Target, the bacterial Clp protease adapter ClpS: MGASTSTIQKTRVKVKEPKRYKVIMHNDDFTSMEFVIFVLMNIFNKNEMEANDLMMKVHKGGSAIVGTYSYDIAKSKMEKTTALARQEGFPFKVTIEVV

Starting design, an 85-residue minibinder: DDDDEDERRNEIYAALLLEFSRQMRALRRRLRRAGASGEEAERAMRALVDAFIEANAGALSPEQVEFLRRIFEWHLAKYLRRLAQ

This is the structural model for those sequences.
């Protein structure tokens, strides 16, 4: 009685990793410092120290990367931030860019 | 645990920052409409930040109080720059 010994070899498919997007905040002369801190803490989940550091980078450096996410998350955070900024009367500019 | 408490405190502080921003911006608009001098504006804005800190003393650390005072200075400087133009 012969047993079949054929082995099914599983094919490994290498899945391409999704592109990541950095979210960039841009300084302007009208958006208040405390609004930027609020957004960093509430939308970007930064703690107080991180938010203060990033706000200062935006203020002094003209812009700063505040996080890196999948496209959908980066776009959602950018849109949420922009909508809140307009609701508060600020021209605050937030962009996303492939890493 | 301590991480959850920190997140709660961050949420409270962030909400206070937004509220402070709204009050200070409303004050700046009123001062501009009234034609307030730099001295009048400084007096009014200082009174607002002092009252805000007093009303929220139990929710603010000394470092956060110091930061609110720096924010006050930023708003005052912005008002004074506009007066000079």
């Amino acid at each position: 009685m012969g047993a079949s010994t054929s082995t099914i070899q599983k094919t490994r498919v290498k899945v391409k990793e999704p592109k990541r997007y950095k979210v960039i905040m841009h300084n302007d002369d009208f958006t208040s410092m405390e609004f930027v801190i609020f957004v960093l803490m509430n939308i970007f989940n930064k703690n107080e120290m991180e938010a203060n550091d990033l706000m200062m980078k935006v203020h002094k450096g003209g812009s700063a990367i505040v996080g890196t996410y999948s496209y959908d998350i980066a776009k959602s955070k950018m849109e949420k931030t922009t909508a809140l900024a307009r609701q508060e009367g600020f021209p605050f500019k937030v962009t996303i860019e492939v890493v | 645990d301590d991480d959850d408490e920190d997140e709660r405190r961050n949420e409270i502080y962030a909400a206070l920052l937004l509220e402070f921003s709204r009050q200070m911006r409303a004050l700046r608009r009123r001062l501009r409409r009234a034609g307030a001098s730099g001295e009048e504006a400084e007096r009014a804005m200082r009174a607002l930040v002092d009252a805000f800190i007093e009303a929220n003393a139990g929710a603010l650390s000394p470092e956060q109080v110091e930061f609110l005072r720096r924010i006050f200075e930023w708003h005052l400087a912005k008002y004074l720059r506009r007066l000079a133009q």

The site on ClpS combines a hydrophobic patch, including I37, F38, M41 and M55, with the acidic residues D29, E34, E48 and E88. The binder meets it with its first and third helices. All structures and outcomes here are computed, and none is confirmed by experiment.

## Candidate 1: position 72

Would F72→L strengthen the binder's predicted grip on the target?

Result: Yes, predicted binding strengthens, and this becomes the running best. Neither side chain at this helix 3 position keeps steady contact with ClpS. Elsewhere, binder F20 now meets target E34 and binder W74 reaches target T31, so the smaller leucine may let the helices settle differently.

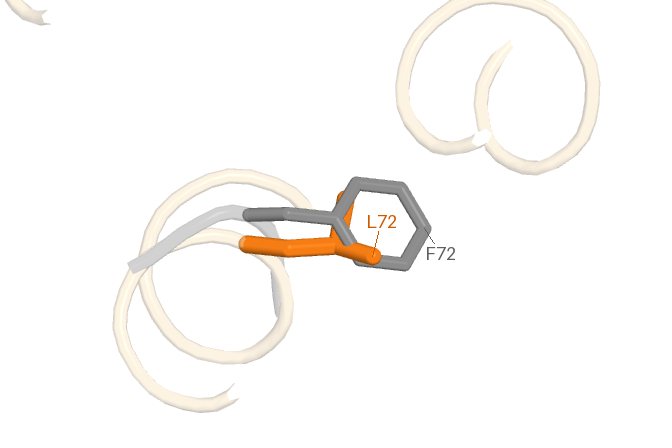
F72→L, with the old side chain gray and the new one orange; target residues, blue in close-ups, are too distant to appear here. The close-ups each come from a single predicted structure, whose polar contacts are dashed; the text follows the consensus of the predictions, so the two can differ.

## Candidate 2: positions 14, 25 and 75

What happens to predicted affinity when A14→V/R25→N/H75→R is introduced?

Result: It falls sharply, and the edits are dropped. Previously, binder A14 sat against target F38, R25 paired with target E88, and H75 hydrogen-bonded to target E34. The variant has no reliable bound arrangement, and no single edit can be blamed.

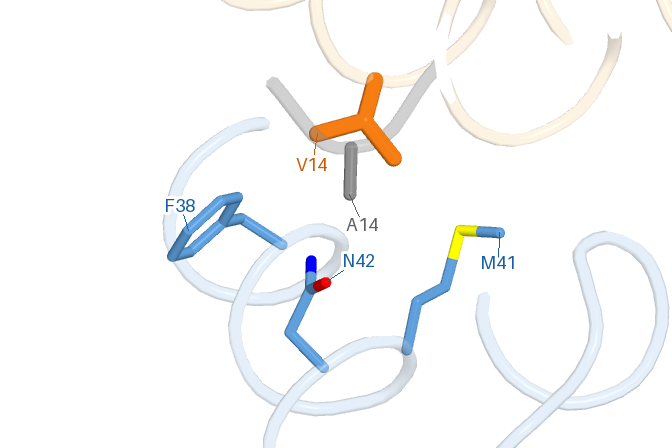
A14→V beside target F38, M41 and N42.

## Candidate 3: position 74

Is the W74→R variant predicted to be a stronger or weaker binder than the running best?

Result: Much weaker, so W74 stays. The tryptophan lies against target T31, S32 and M33. Arginine instead forms a salt bridge with target E48 and a hydrogen bond to target N52. The binder shifts, and its Y13 loses target M41 and E48. The new charge pair apparently cannot repay the disrupted packing.

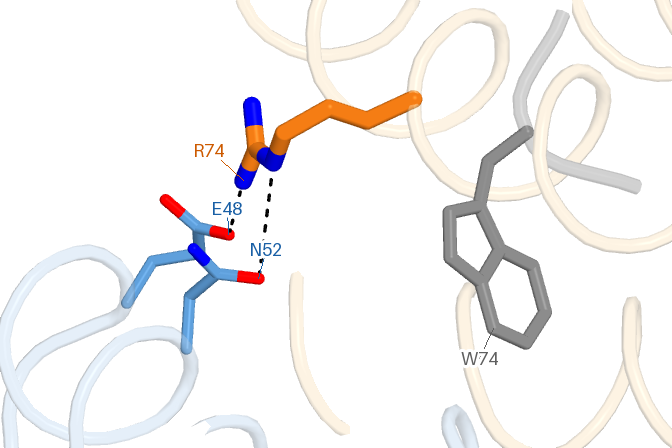
W74→R with target E48 and N52, the old binder overlaid on the new pose.

## Candidate 4: position 17

Would L17→R tighten the modelled grip?

Result: No, it weakens greatly, and leucine stays. Binder L17, on helix 1, rests against target E34 and I37. Arginine could in principle pair with the glutamate, but no dependable complex emerges. A long, charged side chain probably fits this partly hydrophobic spot poorly.

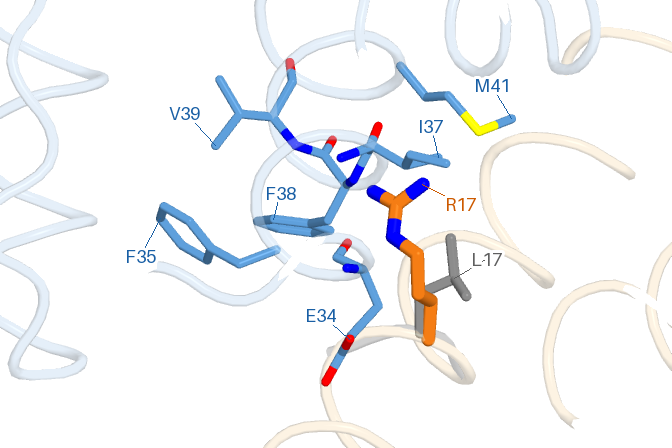
L17→R overlaid on the earlier pose, near target E34, I37, F38 and M41.

## Candidate 5: position 67

How does computed affinity respond to F67→L?

Result: It drops steeply, and the edit is discarded. Binder F67, on helix 3, covers target I37 and M55, while the variant cannot be placed with confidence. Leucine is also hydrophobic, so the ring's reach and flat shape seem to matter.

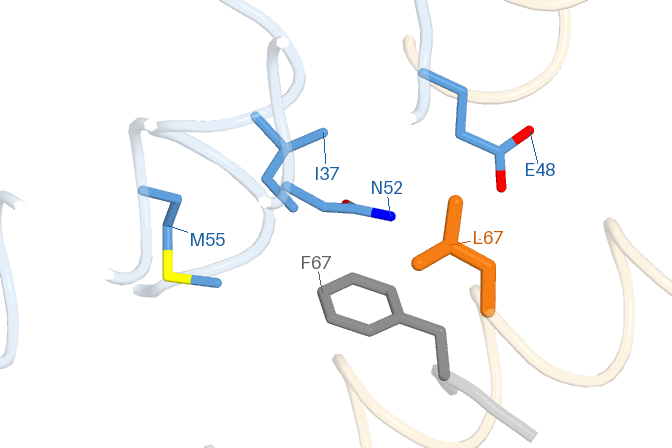
F67→L overlaid on the earlier pose, with target I37, E48, N52 and M55.

## Candidate 6: positions 21, 22 and 64

Is S21→H/R22→K/Q64→Y expected to bind more strongly or more weakly than the running best?

Result: Far more weakly, and none is kept. Binder S21 had hydrogen-bonded to target S32 and E34, R22 had paired with target E88, and Q64 had hydrogen-bonded to target E48. Disturbing these polar links may explain the loss, but the variant's placement is uncertain and the edits cannot be separated.

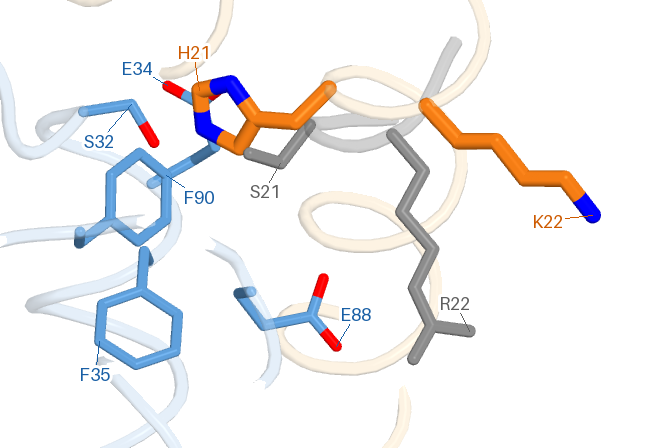
S21→H/R22→K overlaid on the earlier pose, near target S32, E34 and E88.

## Candidate 7: position 18

Would L18→Y strengthen predicted binding?

Result: No, it weakens severely, so L18 remains. This helix 1 leucine nestles against target F38 and E88. The tyrosine variant finds no convincing fit, perhaps because its longer, rigid ring lacks room.

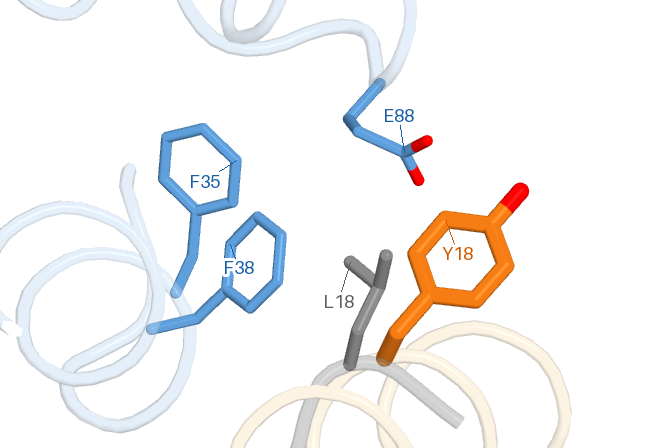
L18→Y overlaid on the earlier pose, with target F35, F38 and E88.

## Candidate 8: position 13

What happens to modelled affinity with Y13→A?

Result: It falls a long way, and tyrosine stays. Binder Y13, on helix 1, lies across target M41 and E48. Alanine removes the ring that likely supplies this packing, and no trustworthy bound structure results.

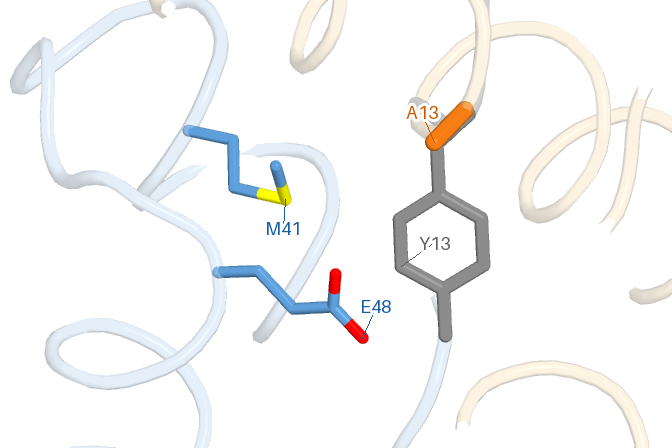
Y13→A overlaid on the earlier pose, beside target M41 and E48.

## Candidate 9: position 25

Is R25→A a stronger or weaker predicted binder than the running best?

Result: Stronger, and it joins F72→L in the running best. The helix 1 arginine had a salt bridge to target E88, a hydrogen bond to that residue's backbone, and contact with target F90. Alanine keeps none of these, and binder S21 also loses its hydrogen bond to target E34. The contacts do not explain the gain.

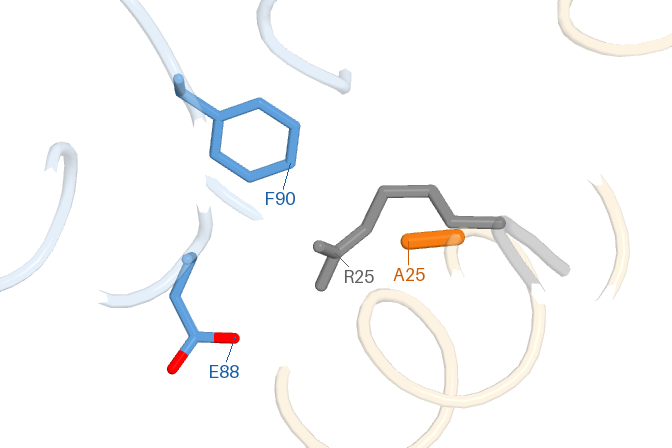
R25→A beside target E88 and F90.

## Candidate 10: positions 10, 25 and 73

Would N10→R/A25→I/E73→D improve the computed grip?

Result: Yes, computed binding strengthens, and all three edits are carried forward. Binder I25 reaches target F90, giving that ring a hydrophobic partner. Binder R10 touches target M41 as asparagine did, while D73, like the glutamate before it, has no lasting target contact. Binder K78 also gains a salt bridge to target D29. The isoleucine is a plausible contributor, but no variant isolates it.

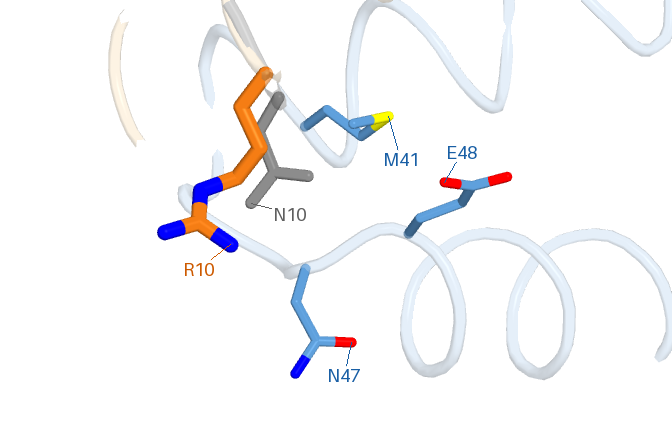
N10→R with target M41, N47 and E48.

## Candidate 11: position 13

What does Y13→K do to predicted affinity?

Result: It falls sharply, and the edit is rejected. Lysine offers a charge complementary to target E48, yet the variant has no reliable placement. As with alanine, losing the tyrosine's fit against target M41 and E48 is the likely cost.

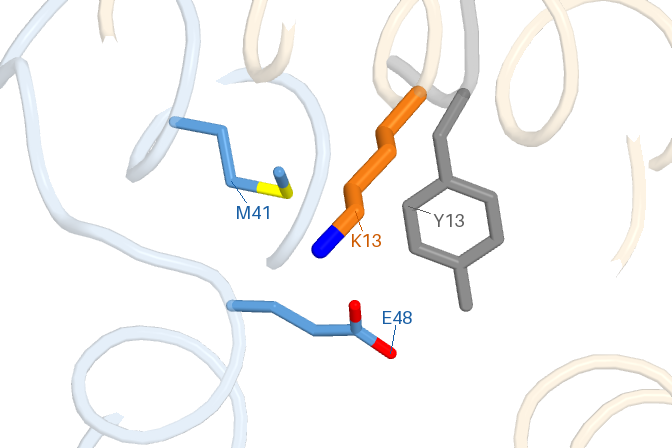
Y13→K overlaid on the earlier pose, with target M41 and E48.

## Candidate 12: position 20

Is F20→Y modelled as stronger or weaker than the running best?

Result: Much weaker, so F20 stays. Either ring on helix 1 touches target E34, but other contacts rearrange. Binder A14 trades target F38 for M41, S21 stops packing against target E34, and Q64 stops packing against target E48. The added hydroxyl may unsettle the wider fit, despite new contacts from binder I71 and L72.

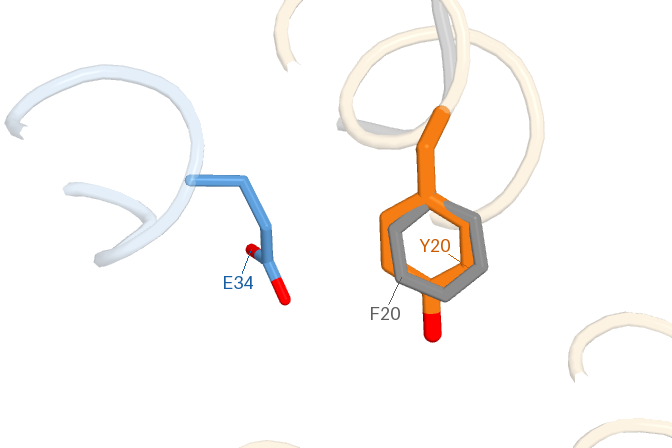
F20→Y beside target E34.

## Candidate 13: positions 18, 21 and 74

Would L18→W/S21→N/W74→M strengthen the predicted hold on ClpS?

Result: No, it weakens greatly, and the set is dropped. Binder L18 had fitted against target F35, F38 and E88, S21 had hydrogen-bonded to target S32, and W74 had covered target S32 and M33. No credible complex emerges. Crowding at position 18 would echo the tyrosine result, though any of the edits could contribute.

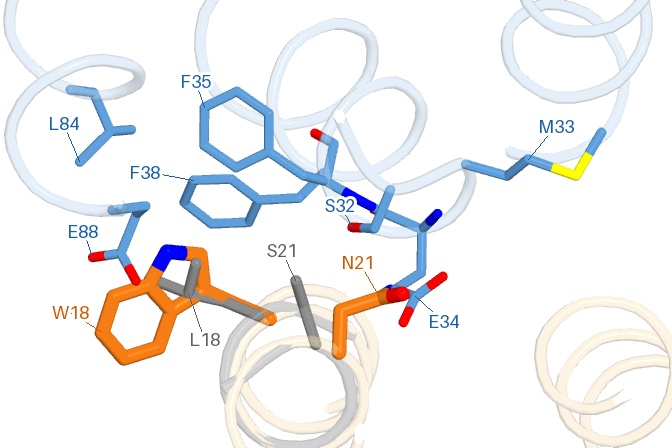
L18→W/S21→N overlaid on the earlier pose, near target S32, E34, F35, F38 and E88.

## Candidate 14: position 13

What happens to computed affinity when Y13→F is introduced?

Result: It drops steeply, and tyrosine is retained. Phenylalanine still meets target M41 and E48, while binder F67 loses target M55 and binder L17 gains target F38. The hydroxyl therefore seems to matter, although it shows no steady hydrogen bond to the target. The contacts do not fully explain so large a loss.

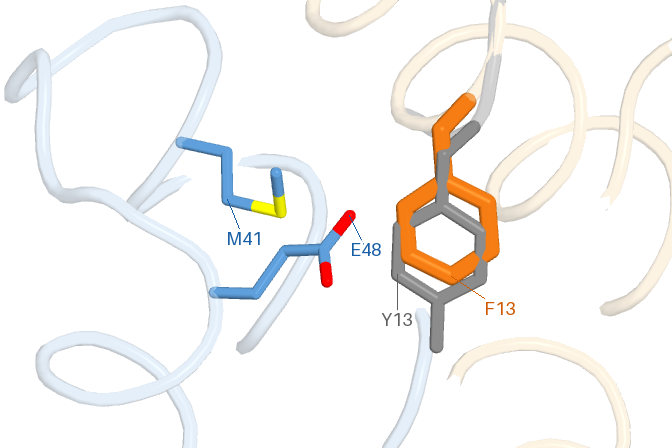
Y13→F with target M41 and E48.

## Candidate 15: position 71

Is I71→Y a stronger or weaker binder in the prediction?

Result: Weaker, so I71 remains. This helix 3 isoleucine touches target E34. Tyrosine also reaches target M33 and I37 and hydrogen-bonds to target N52, but binder F67 loses target I37 and M55. The larger ring appears to gain its contacts at its neighbor's expense.

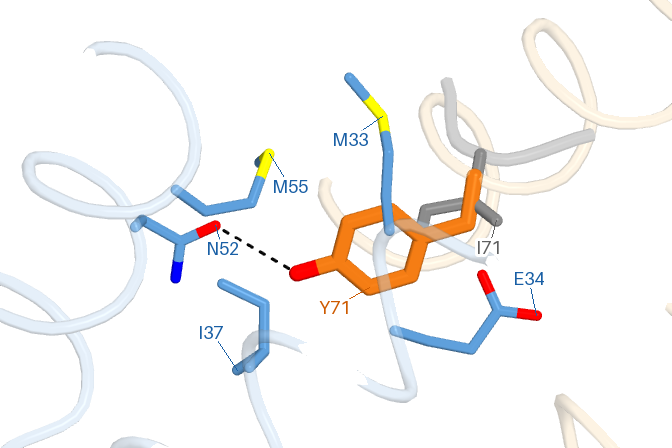
I71→Y among target M33, E34, I37, N52 and M55.

## Candidate 16: position 77

Would A77→E strengthen the modelled grip?

Result: No, it stays roughly where it was, and the edit is not kept. Neither residue at this helix 3 position steadily touches ClpS, which probably explains why the added charge matters little.

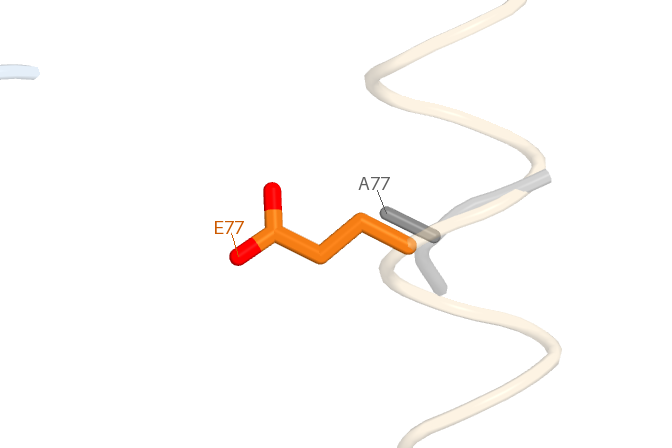
A77→E, with no target residue near enough to draw.

## Candidate 17: position 67

How does predicted affinity change with F67→W?

Result: It falls sharply, and F67 stays. The phenylalanine fits against target I37, N52 and M55, whereas the tryptophan variant cannot be positioned reliably. Together with the leucine result, this suggests a spot selective for size and shape.

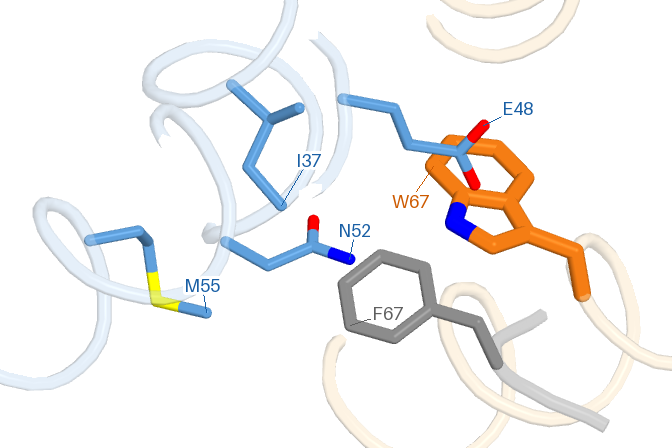
F67→W overlaid on the earlier pose, with target I37, E48, N52 and M55.

## Candidate 18: position 78

Is K78→A expected to be stronger or weaker than the running best?

Result: Neither, it is about on par, and lysine is retained. Alanine gives up the salt bridge from helix 3 to target D29, while binder R10 picks up target N45. Either that bridge contributes little or the new contact offsets its loss.

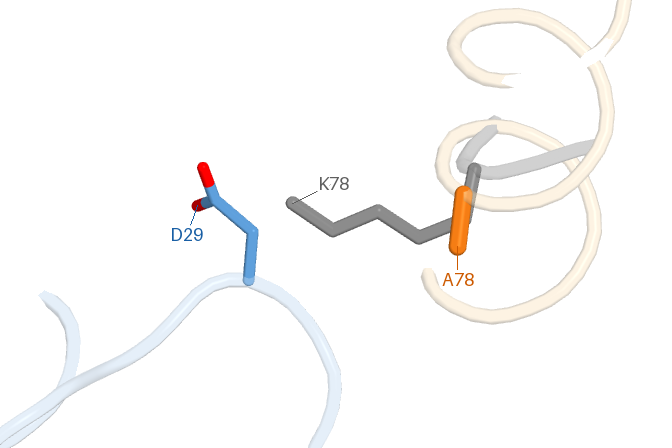
K78→A beside target D29.

## Candidate 19: positions 24, 64 and 74

What happens to modelled affinity with M24→N/Q64→R/W74→L?

Result: It falls heavily, and the edits are discarded. Binder N24 hydrogen-bonds to target E34, which methionine only grazed. Binder R64 replaces a hydrogen bond to target E48 with a salt bridge, and L74 meets target M33 and M56 instead of S32 and M33. Meanwhile, binder R22, F67 and I71 lose their packing against target E88, M55 and E34, respectively. Those losses may outweigh the new polar links, but each edit's share is unknown.

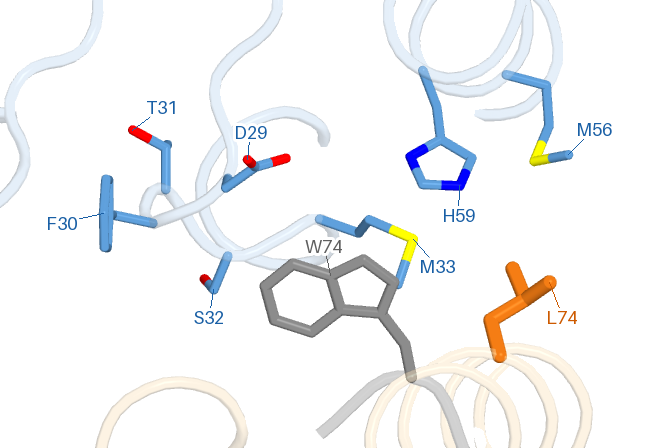
W74→L near target S32, M33, M56 and H59.

## What does this target want from a binder?

The overall best is candidate 10: DDDDEDERRREIYAALLLEFSRQMIALRRRLRRAGASGEEAERAMRALVDAFIEANAGALSPEQVEFLRRILDWHLAKYLRRLAQ

It carries N10→R/R25→I/F72→L/E73→D and is predicted to bind far better than the starting design, with a confidently modelled interface.

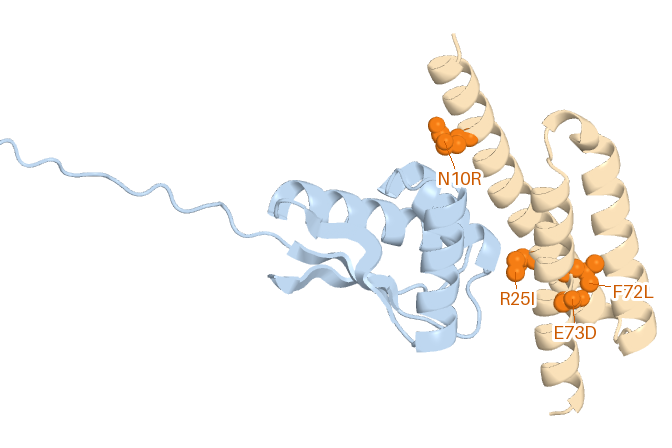
The final complex, with the target pale blue, the binder pale orange and side chains that differ from the start as orange spheres.

On binder helix 1, the predictions favor tyrosine at 13 against target M41 and E48, leucines at 17 and 18 against target I37 and F38, and phenylalanine at 20 beside target E34. On helix 3, they favor phenylalanine at 67 over target I37 and M55, a compact isoleucine at 71, and tryptophan at 74 against target S32 and M33. Binder S21, R22, Q64 and H75 supply polar links, though none is tested alone.

At binder position 25, alanine is favored over arginine, and isoleucine facing target F90 belongs to the best combination. Leucine is favored at 72 without steady target contact, while positions 77 and 78 tolerate the edits tried.

The predictions argue against enlarging binder residues 18, 67 or 71, shrinking 13 or 67, or exchanging tyrosine and phenylalanine at 13 or 20. Despite the site's acidic residues, they also disfavor a positive charge at 13, 17 or 74, where preserving the close fit appears to be worth more than a possible salt bridge.